Nanobody design against a TfoX-like protein

The target is a TfoX-like protein from Alphaproteobacteria, possibly a single domain of it: MAHTLSSLRNIGPSSAALLKEAGIETVADLREMGAADAYGRLKFMFPDRVSLNMLYALNGALADIPWRAITPEMRQVWRRQAGLED

The starting binder is a 124-residue nanobody: QVQLQESGGGLVQPGGSLRLSCAASGRIFRASVLGWFRQAPGKGREFVASIDWLNGGTDYTDSVKGRFTISRDNAKNTMYLQMNNLKPEDTATYYCARRRFTAYGLVPVNNHHWGQGTQVTVSS

Predicted complex (target, then binder):
């Protein structure tokens, strides 16, 4: 059974709407694509509306990490995984 | 995971035509840009054409513009490459793959397992 994106922490209605416009409709879709690829697709489609905070929110959502618990070290790892550093 | 299977290659004379097929499985390919790549013996793999499955947007390398047409069939989960006016320079193994988005553009998929591909040979 597919769960809605809004069931994930860190994913609000506007983020869920962007993901749905990009064809990523369920938690299973997002998990299969992965946060790095989903971020890249969103940034490609909506460059003026998508920031690095989206990358962090997607990774936190998939790992069930609350927004306030995301550390600078986690953010750096996630940027590397998305091809944005080193 | 998206799984992709190439078919439709063969031996043709210069000026001939072939249509390649790439059967896709899974669900995420519909949110992806899929592409055709080719590799001649002793050379690197090069981009040929791509289609954004969601919006239908296409892109082609310069040497195939006007000769090759990429398309998709949602009902059959299949991407096609119609190759017309084939030239000996088009001889290569052709692969389909999902392209990865980054903040800086489309790049080859790092984690994609390249299959065996489908051989296109253009020879008189």

The site is mostly helical. It runs from target A22 and the G23–E25 loop, past the acidic D29, E32 and D37 and the nonpolar M33, to G40, R41, F44 and M45. All structures and outcomes here are computed predictions, and none comes from an assay.

Numbering is sequential along each chain, not by an antibody scheme. Each round mutates the best design so far, called the reference, and is compared with it. Mutations are always in the binder.

Round 1 is R27F/I28H/T102R. In CDR1, R27 forms salt bridges with target E25 and D29, and I28 lies against target D29, E32 and M33. T102 in CDR3 grazes target G40 and A82. The mutations may render the binder far less potent than the reference. No reliable pose emerges. Losing a positive charge beside the acidic residues is a plausible cause, though the three changes cannot be separated.

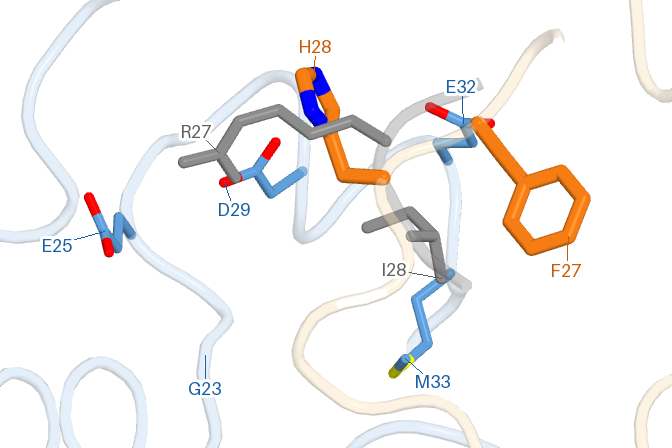
R27F and I28H near target E25, D29, E32 and M33, with old side chains gray, new ones orange and target residues blue. Dashes in these pictures mark polar contacts in a single prediction; the discussion ignores those that don't recur across predictions.

Round 2 is D52G/L54F/Y104R. In CDR2, D52 pairs with target R41 and L54 rests on target A22 and M45, while Y104 in CDR3 touches target L84. Together the mutations are predicted to impair binding severely. The complex is too uncertain to read, but glycine cannot replace the salt bridge.

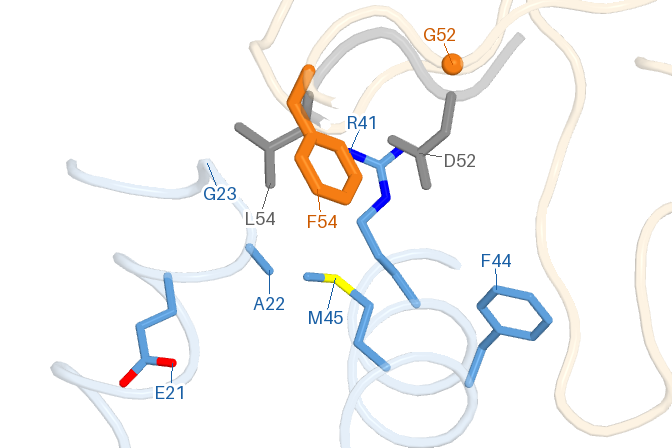
D52G and L54F near target A22, R41, F44 and M45.

Round 3 makes D52A alone, removing the carboxylate that meets target R41. Modelled binding appears greatly diminished. With no dependable pose after this single change, the aspartate looks important in its own right.

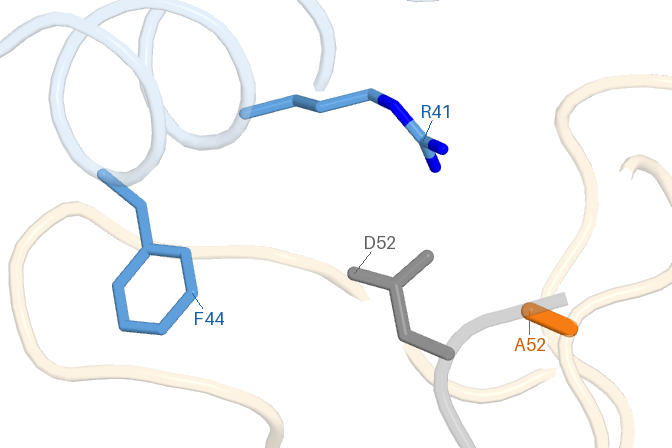
D52A beside target R41 and F44.

Round 4, D52L, gives the same partner of target R41 a nonpolar side chain of similar size. The computed call is much weaker binding than the reference. The binder again has no settled placement, suggesting that bulk does not substitute for charge.

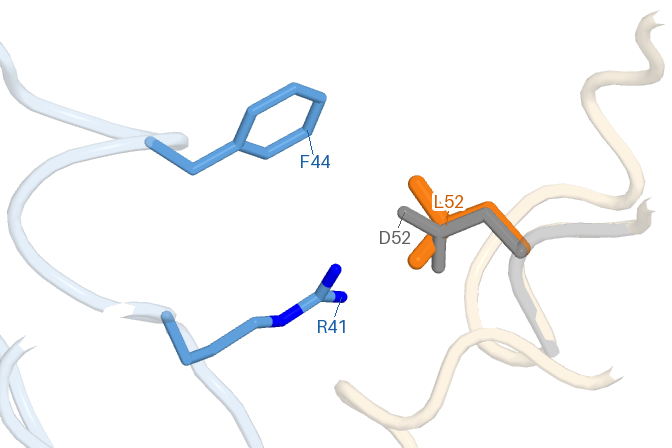
D52L with target R41 and F44.

Round 5, D52N, swaps the acid facing target R41 for its neutral amide. This may leave the binder far less potent. No trustworthy pose results, even though asparagine keeps the shape and can form hydrogen bonds. Taken together, the substitutions at 52 point to a need for negative charge.

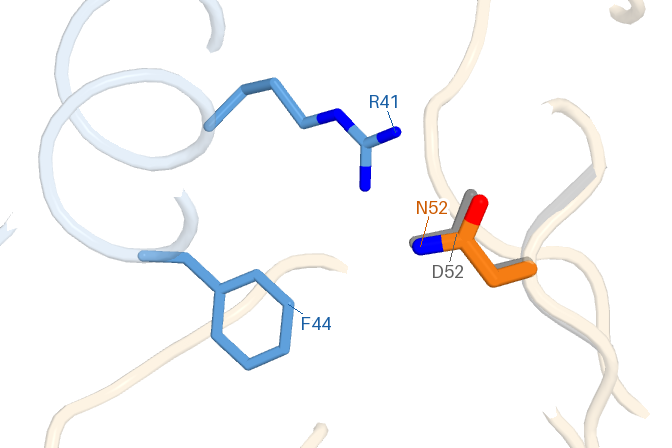
D52N next to target R41 and F44.

Round 6 is I28K/R98V. I28 contacts target D29, E32 and M33, and R98 in CDR3 forms a salt bridge with target D37. The pair is predicted to impair binding. The pose is uncertain, so the cost could come from disturbed CDR1 packing, the missing arginine or both.

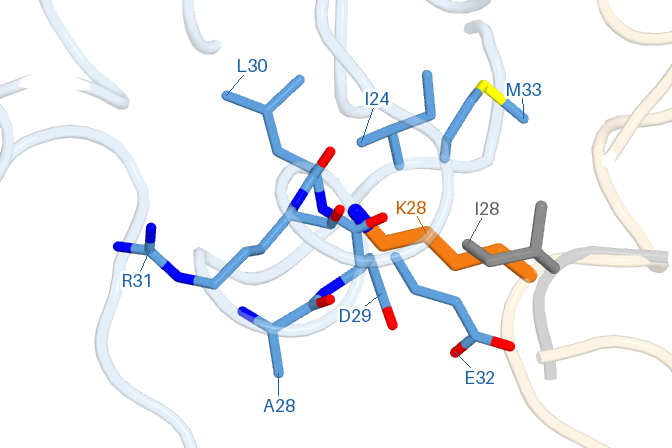
I28K near target D29, E32 and M33.

Round 7, V107I, enlarges a CDR3 residue that has no stable contact with the target. Predicted binding appears unaffected. Isoleucine makes no lasting contact either, as might be expected of a conservative change away from the interface. The reference keeps valine.

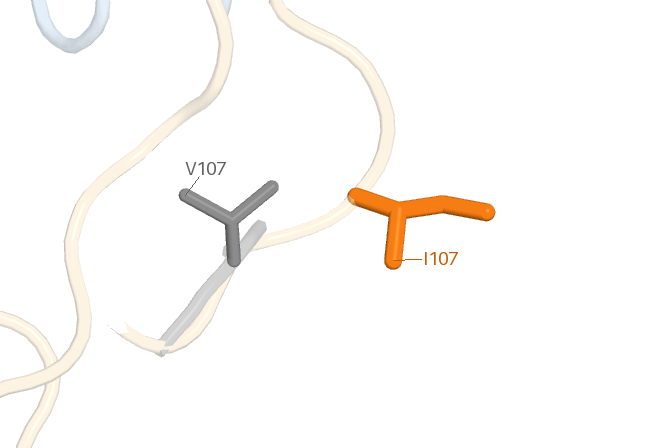
V107I, with no target residue close enough to draw.

Round 8 is R27D/R100L/F101L. R27 pairs with target E25 and D29. R100 forms a salt bridge with target D37 and a hydrogen bond to the backbone of target Q81, and F101 lies on target G40, R41 and F44. The prediction is sharply weakened binding. No pose is well supported. An acid now replaces a base beside acidic target residues, and CDR3 loses a charge and a ring, any of which could matter.

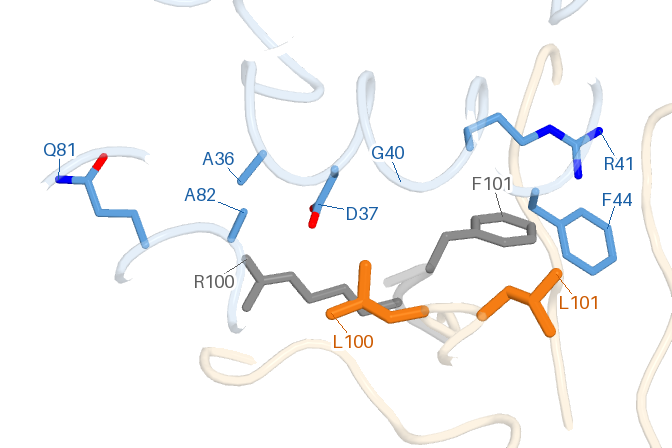
R100L and F101L near target D37, G40, R41, F44 and Q81.

Round 9 is A31V/S32A/A103P. Binder A31 sits on target G23, and its backbone hydrogen-bonds to target R41. Binder S32 brushes target M33, and A103 brushes target Y39, K43 and L84. These changes may make the binder much less potent. There is no reliable pose to inspect, but valine could crowd a close approach and proline could distort CDR3.

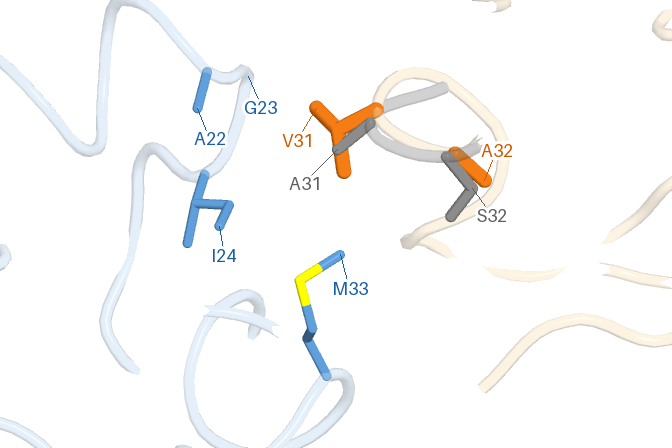
A31V and S32A near target A22, G23, I24 and M33.

Round 10 is F29V/L34M/N110S, with the first two in CDR1 and the third in CDR3. None of the old residues holds a steady target contact. The combination is predicted to improve binding greatly and becomes the reference. Binder V29 now packs against target D29 and E32, while I28 gives up its contacts. Binder R30 reaches target G23, A31 gains a backbone-to-backbone hydrogen bond with that glycine, and binder V2 packs on target E32. M34 and S110 stay clear of the target. CDR1 seems to have settled into a better fit, though no mutation can be credited alone.

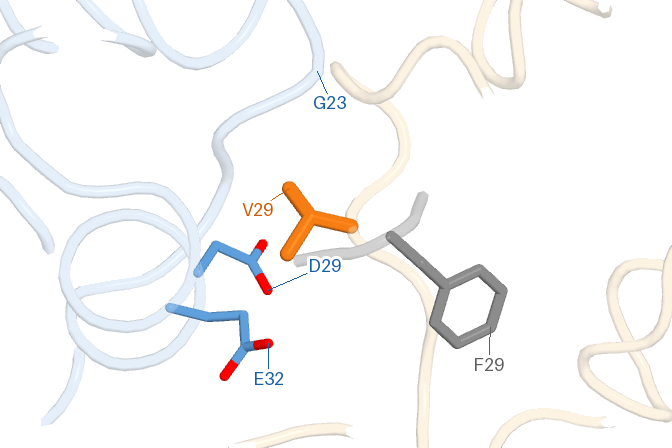
F29V with target G23, D29 and E32.

Round 11 is V29H/A103F. Binder V29 rests on target D29 and E32, and A103 now touches target L84. With both enlarged, modelled binding appears strongly diminished. Histidine hydrogen-bonds to the backbone of target D29 and packs on target E32 and M33, and phenylalanine reaches target K43 and L84. Binder R30 gains a salt bridge to target D29, but R27 loses its own, and V2 lets go of target E32. The new contacts may come at the price of a displaced CDR1.

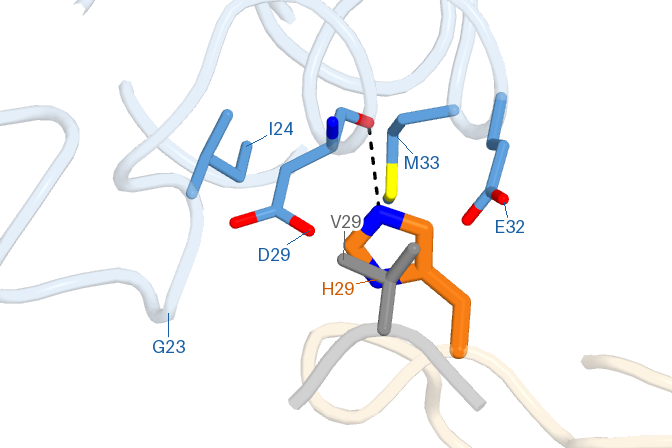
V29H near target G23, D29, E32 and M33.

Round 12 is V29H/F101V, changing the valine on target D29 and E32 and the ring on target M33, G40 and R41. The computed call is far weaker binding. No convincing pose remains. Histidine may again fit poorly, and valine at 101 would cover much less surface than a ring.

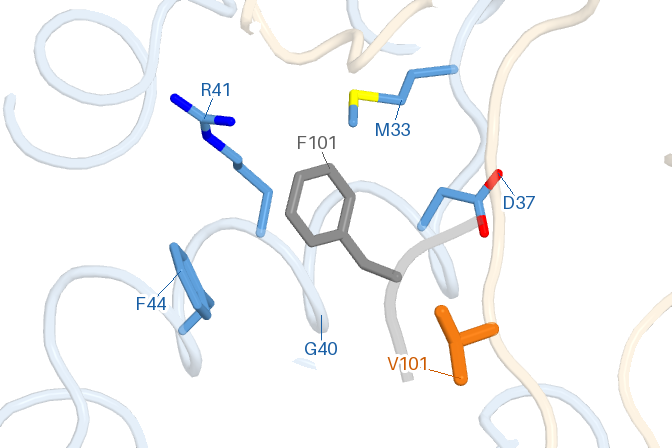
F101V near target M33, G40, R41 and F44.

Round 13 is R98K/Y104Q. R98 pairs with target D37, and Y104 now only skims target G83. The variant may be about as potent as the reference, and is not kept. Lysine loses the salt bridge and just grazes target M33, glutamine still skims G83, and binder A31 gains packing on target R41. That salt bridge therefore seems dispensable here.

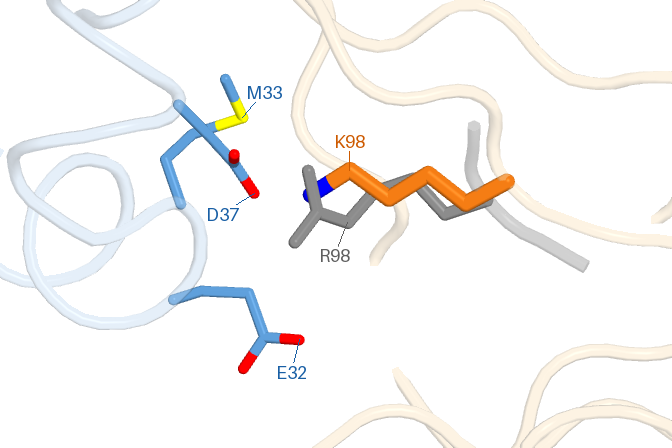
R98K with target E32, M33 and D37.

Round 14 is V33P/N55Q/A103Q. Binder V33 in CDR1 and N55 in CDR2 lightly touch target R41, and A103 contacts target L84. The set is predicted to impair binding heavily. The pose is unresolved and these modest contacts do not explain the loss, although proline could bend the CDR1 backbone.

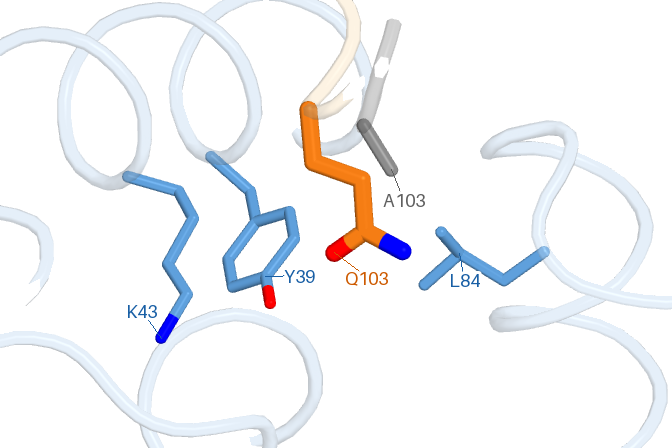
A103Q near target Y39, K43 and L84.

Round 15, R99M, removes a charge from a CDR3 residue with no persistent target contact. Predicted binding appears enhanced, and M99 joins the reference. Methionine makes no steady contact either, while binder F101 leaves target M33 and A103 leaves target L84. The contacts do not account for the gain, which may arise within the loop itself.

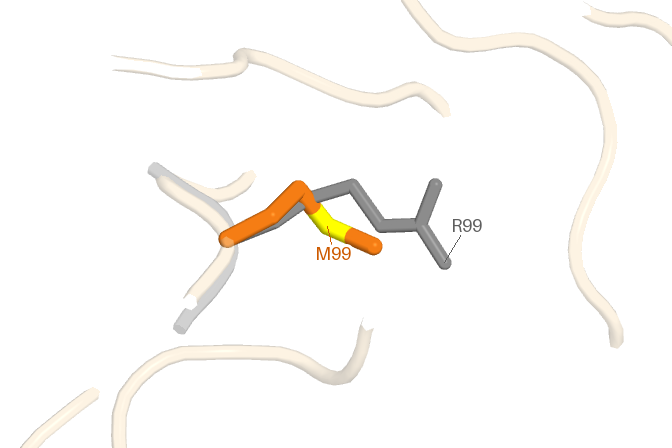
R99M, with no target residue near enough to show.

Round 16, R27G, removes the side chain that pairs with target D29. The prediction is greatly weakened binding. Glycine only grazes target E32. Binder V29 loses its packing on target D29, E32 and M33, I28 returns to the first two, and the backbone of binder Q1 bonds to target E32. This resembles the starting arrangement, suggesting that arginine helps hold CDR1 in place through its salt bridge, its less flexible backbone or both.

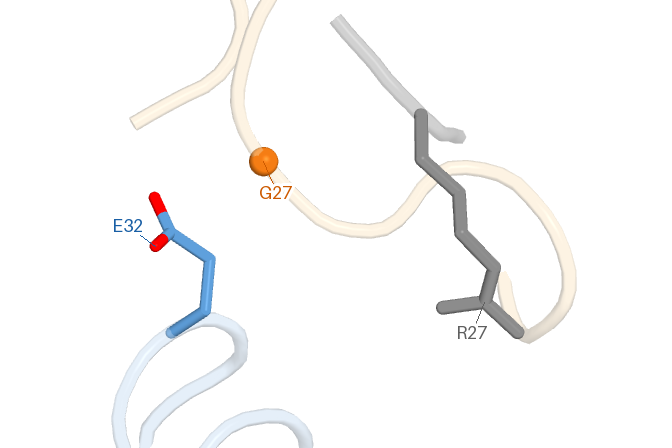
R27G beside target E32.

Round 17 is S32R/Y104G. Binder S32 just touches target R41, and Y104 has no stable contact by now. The pair may render the binder more potent, and both mutations are carried forward. Binder R32 forms salt bridges with target E32 and D37 and packs along target M33 and D37. R98 switches from target D37 to target E32, binder V2 loses its backbone hydrogen bond to that glutamate, and G104 stays off the target. Arginine spanning the acids is the likelier source of the gain, though it is not tested alone.

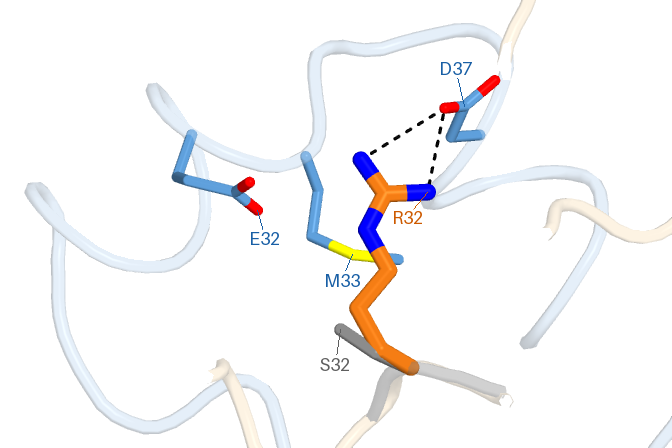
S32R with target E32, M33 and D37.

Round 18 applies V29H/F101V to this reference, where binder V29 contacts target D29, E32 and M33 and F101 covers target G40, R41 and F44. The pair is predicted to impair binding severely. As in round 12, no reliable pose forms, so the intervening gains apparently cannot offset it.

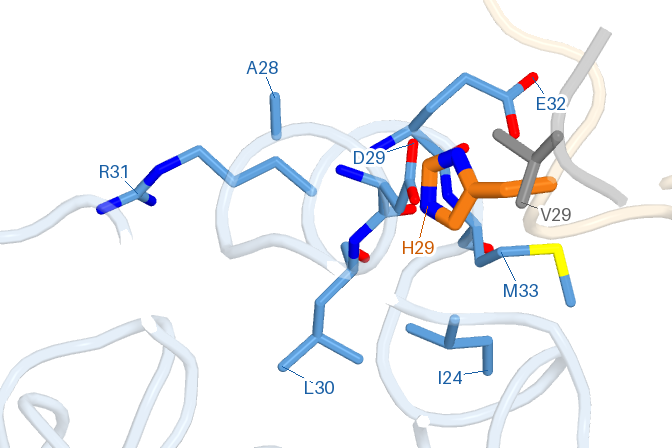
V29H near target I24, D29, E32 and M33.

Round 19 is R32K/F101N. Binder R32 bridges target E32 and D37, and F101 lies on target G40, R41 and F44. Modelled binding appears much diminished. Lysine keeps target M33 and the salt bridge to target D37 but loses target E32, and asparagine retains only target F44. Binder R100 regains a salt bridge with target D37, evidently too little to compensate. Both the narrower charged group and the missing ring could contribute.

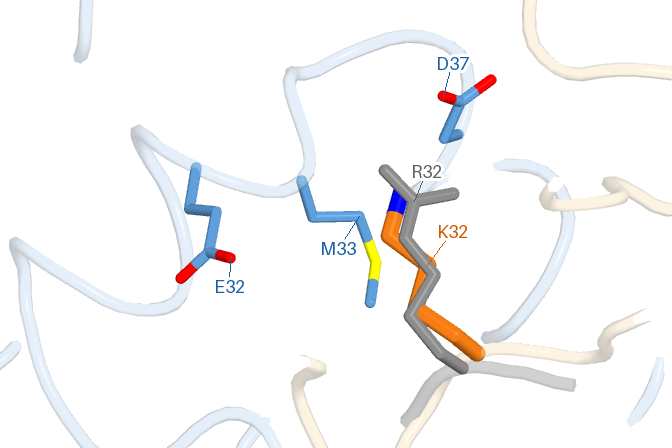
R32K with target E32, M33 and D37.

The best design comes from round 17 and carries F29V/S32R/L34M/R99M/Y104G/N110S. It has a confidently modelled interface and is predicted to bind far better than the start: QVQLQESGGGLVQPGGSLRLSCAASGRIVRARVMGWFRQAPGKGREFVASIDWLNGGTDYTDSVKGRFTISRDNAKNTMYLQMNNLKPEDTATYYCARMRFTAGGLVPVSNHHWGQGTQVTVSS

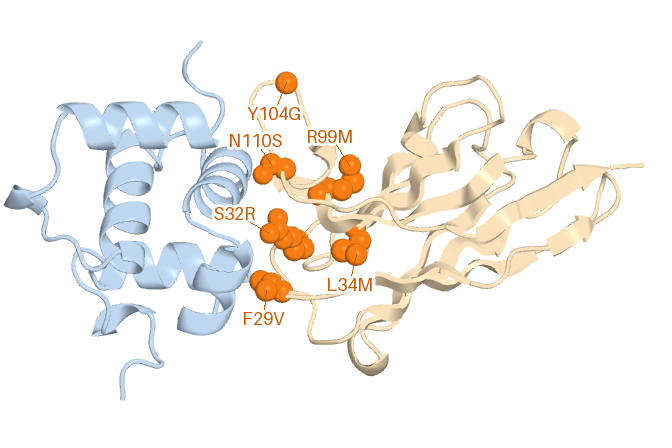
The whole final complex, with the target pale blue, the binder pale orange and side chains that differ from the start as orange spheres.

The predictions favor a binder that matches both charges on this site. The clearest requirements, each backed by a single mutation, are aspartate at binder 52 against target R41 and arginine at binder 27 against target D29. The favored design also reaches target E32 and D37 with arginine at binder 32, supported by R98 and R100, and pairs binder R30 with target E25.

Around these charges, the models favor close packing: a compact valine at binder 29 on target D29, E32 and M33, alanine at 31 with its backbone bonded to target G23 and R41, leucine at 54 on target A22 and M45, and an aromatic ring at 101 over target G40, R41 and F44. The evidence for these comes from contacts and combined mutations, so it is less certain. Away from the interface, methionine is preferred to arginine at 99, and 104 and 107 appear tolerant.

The changes to avoid are neutralizing 52 and stripping the side chain from 27. Every variant with histidine at 29, a smaller residue at 101 or a new proline in CDR1 or CDR3 is also predicted to bind far worse, though always alongside other mutations.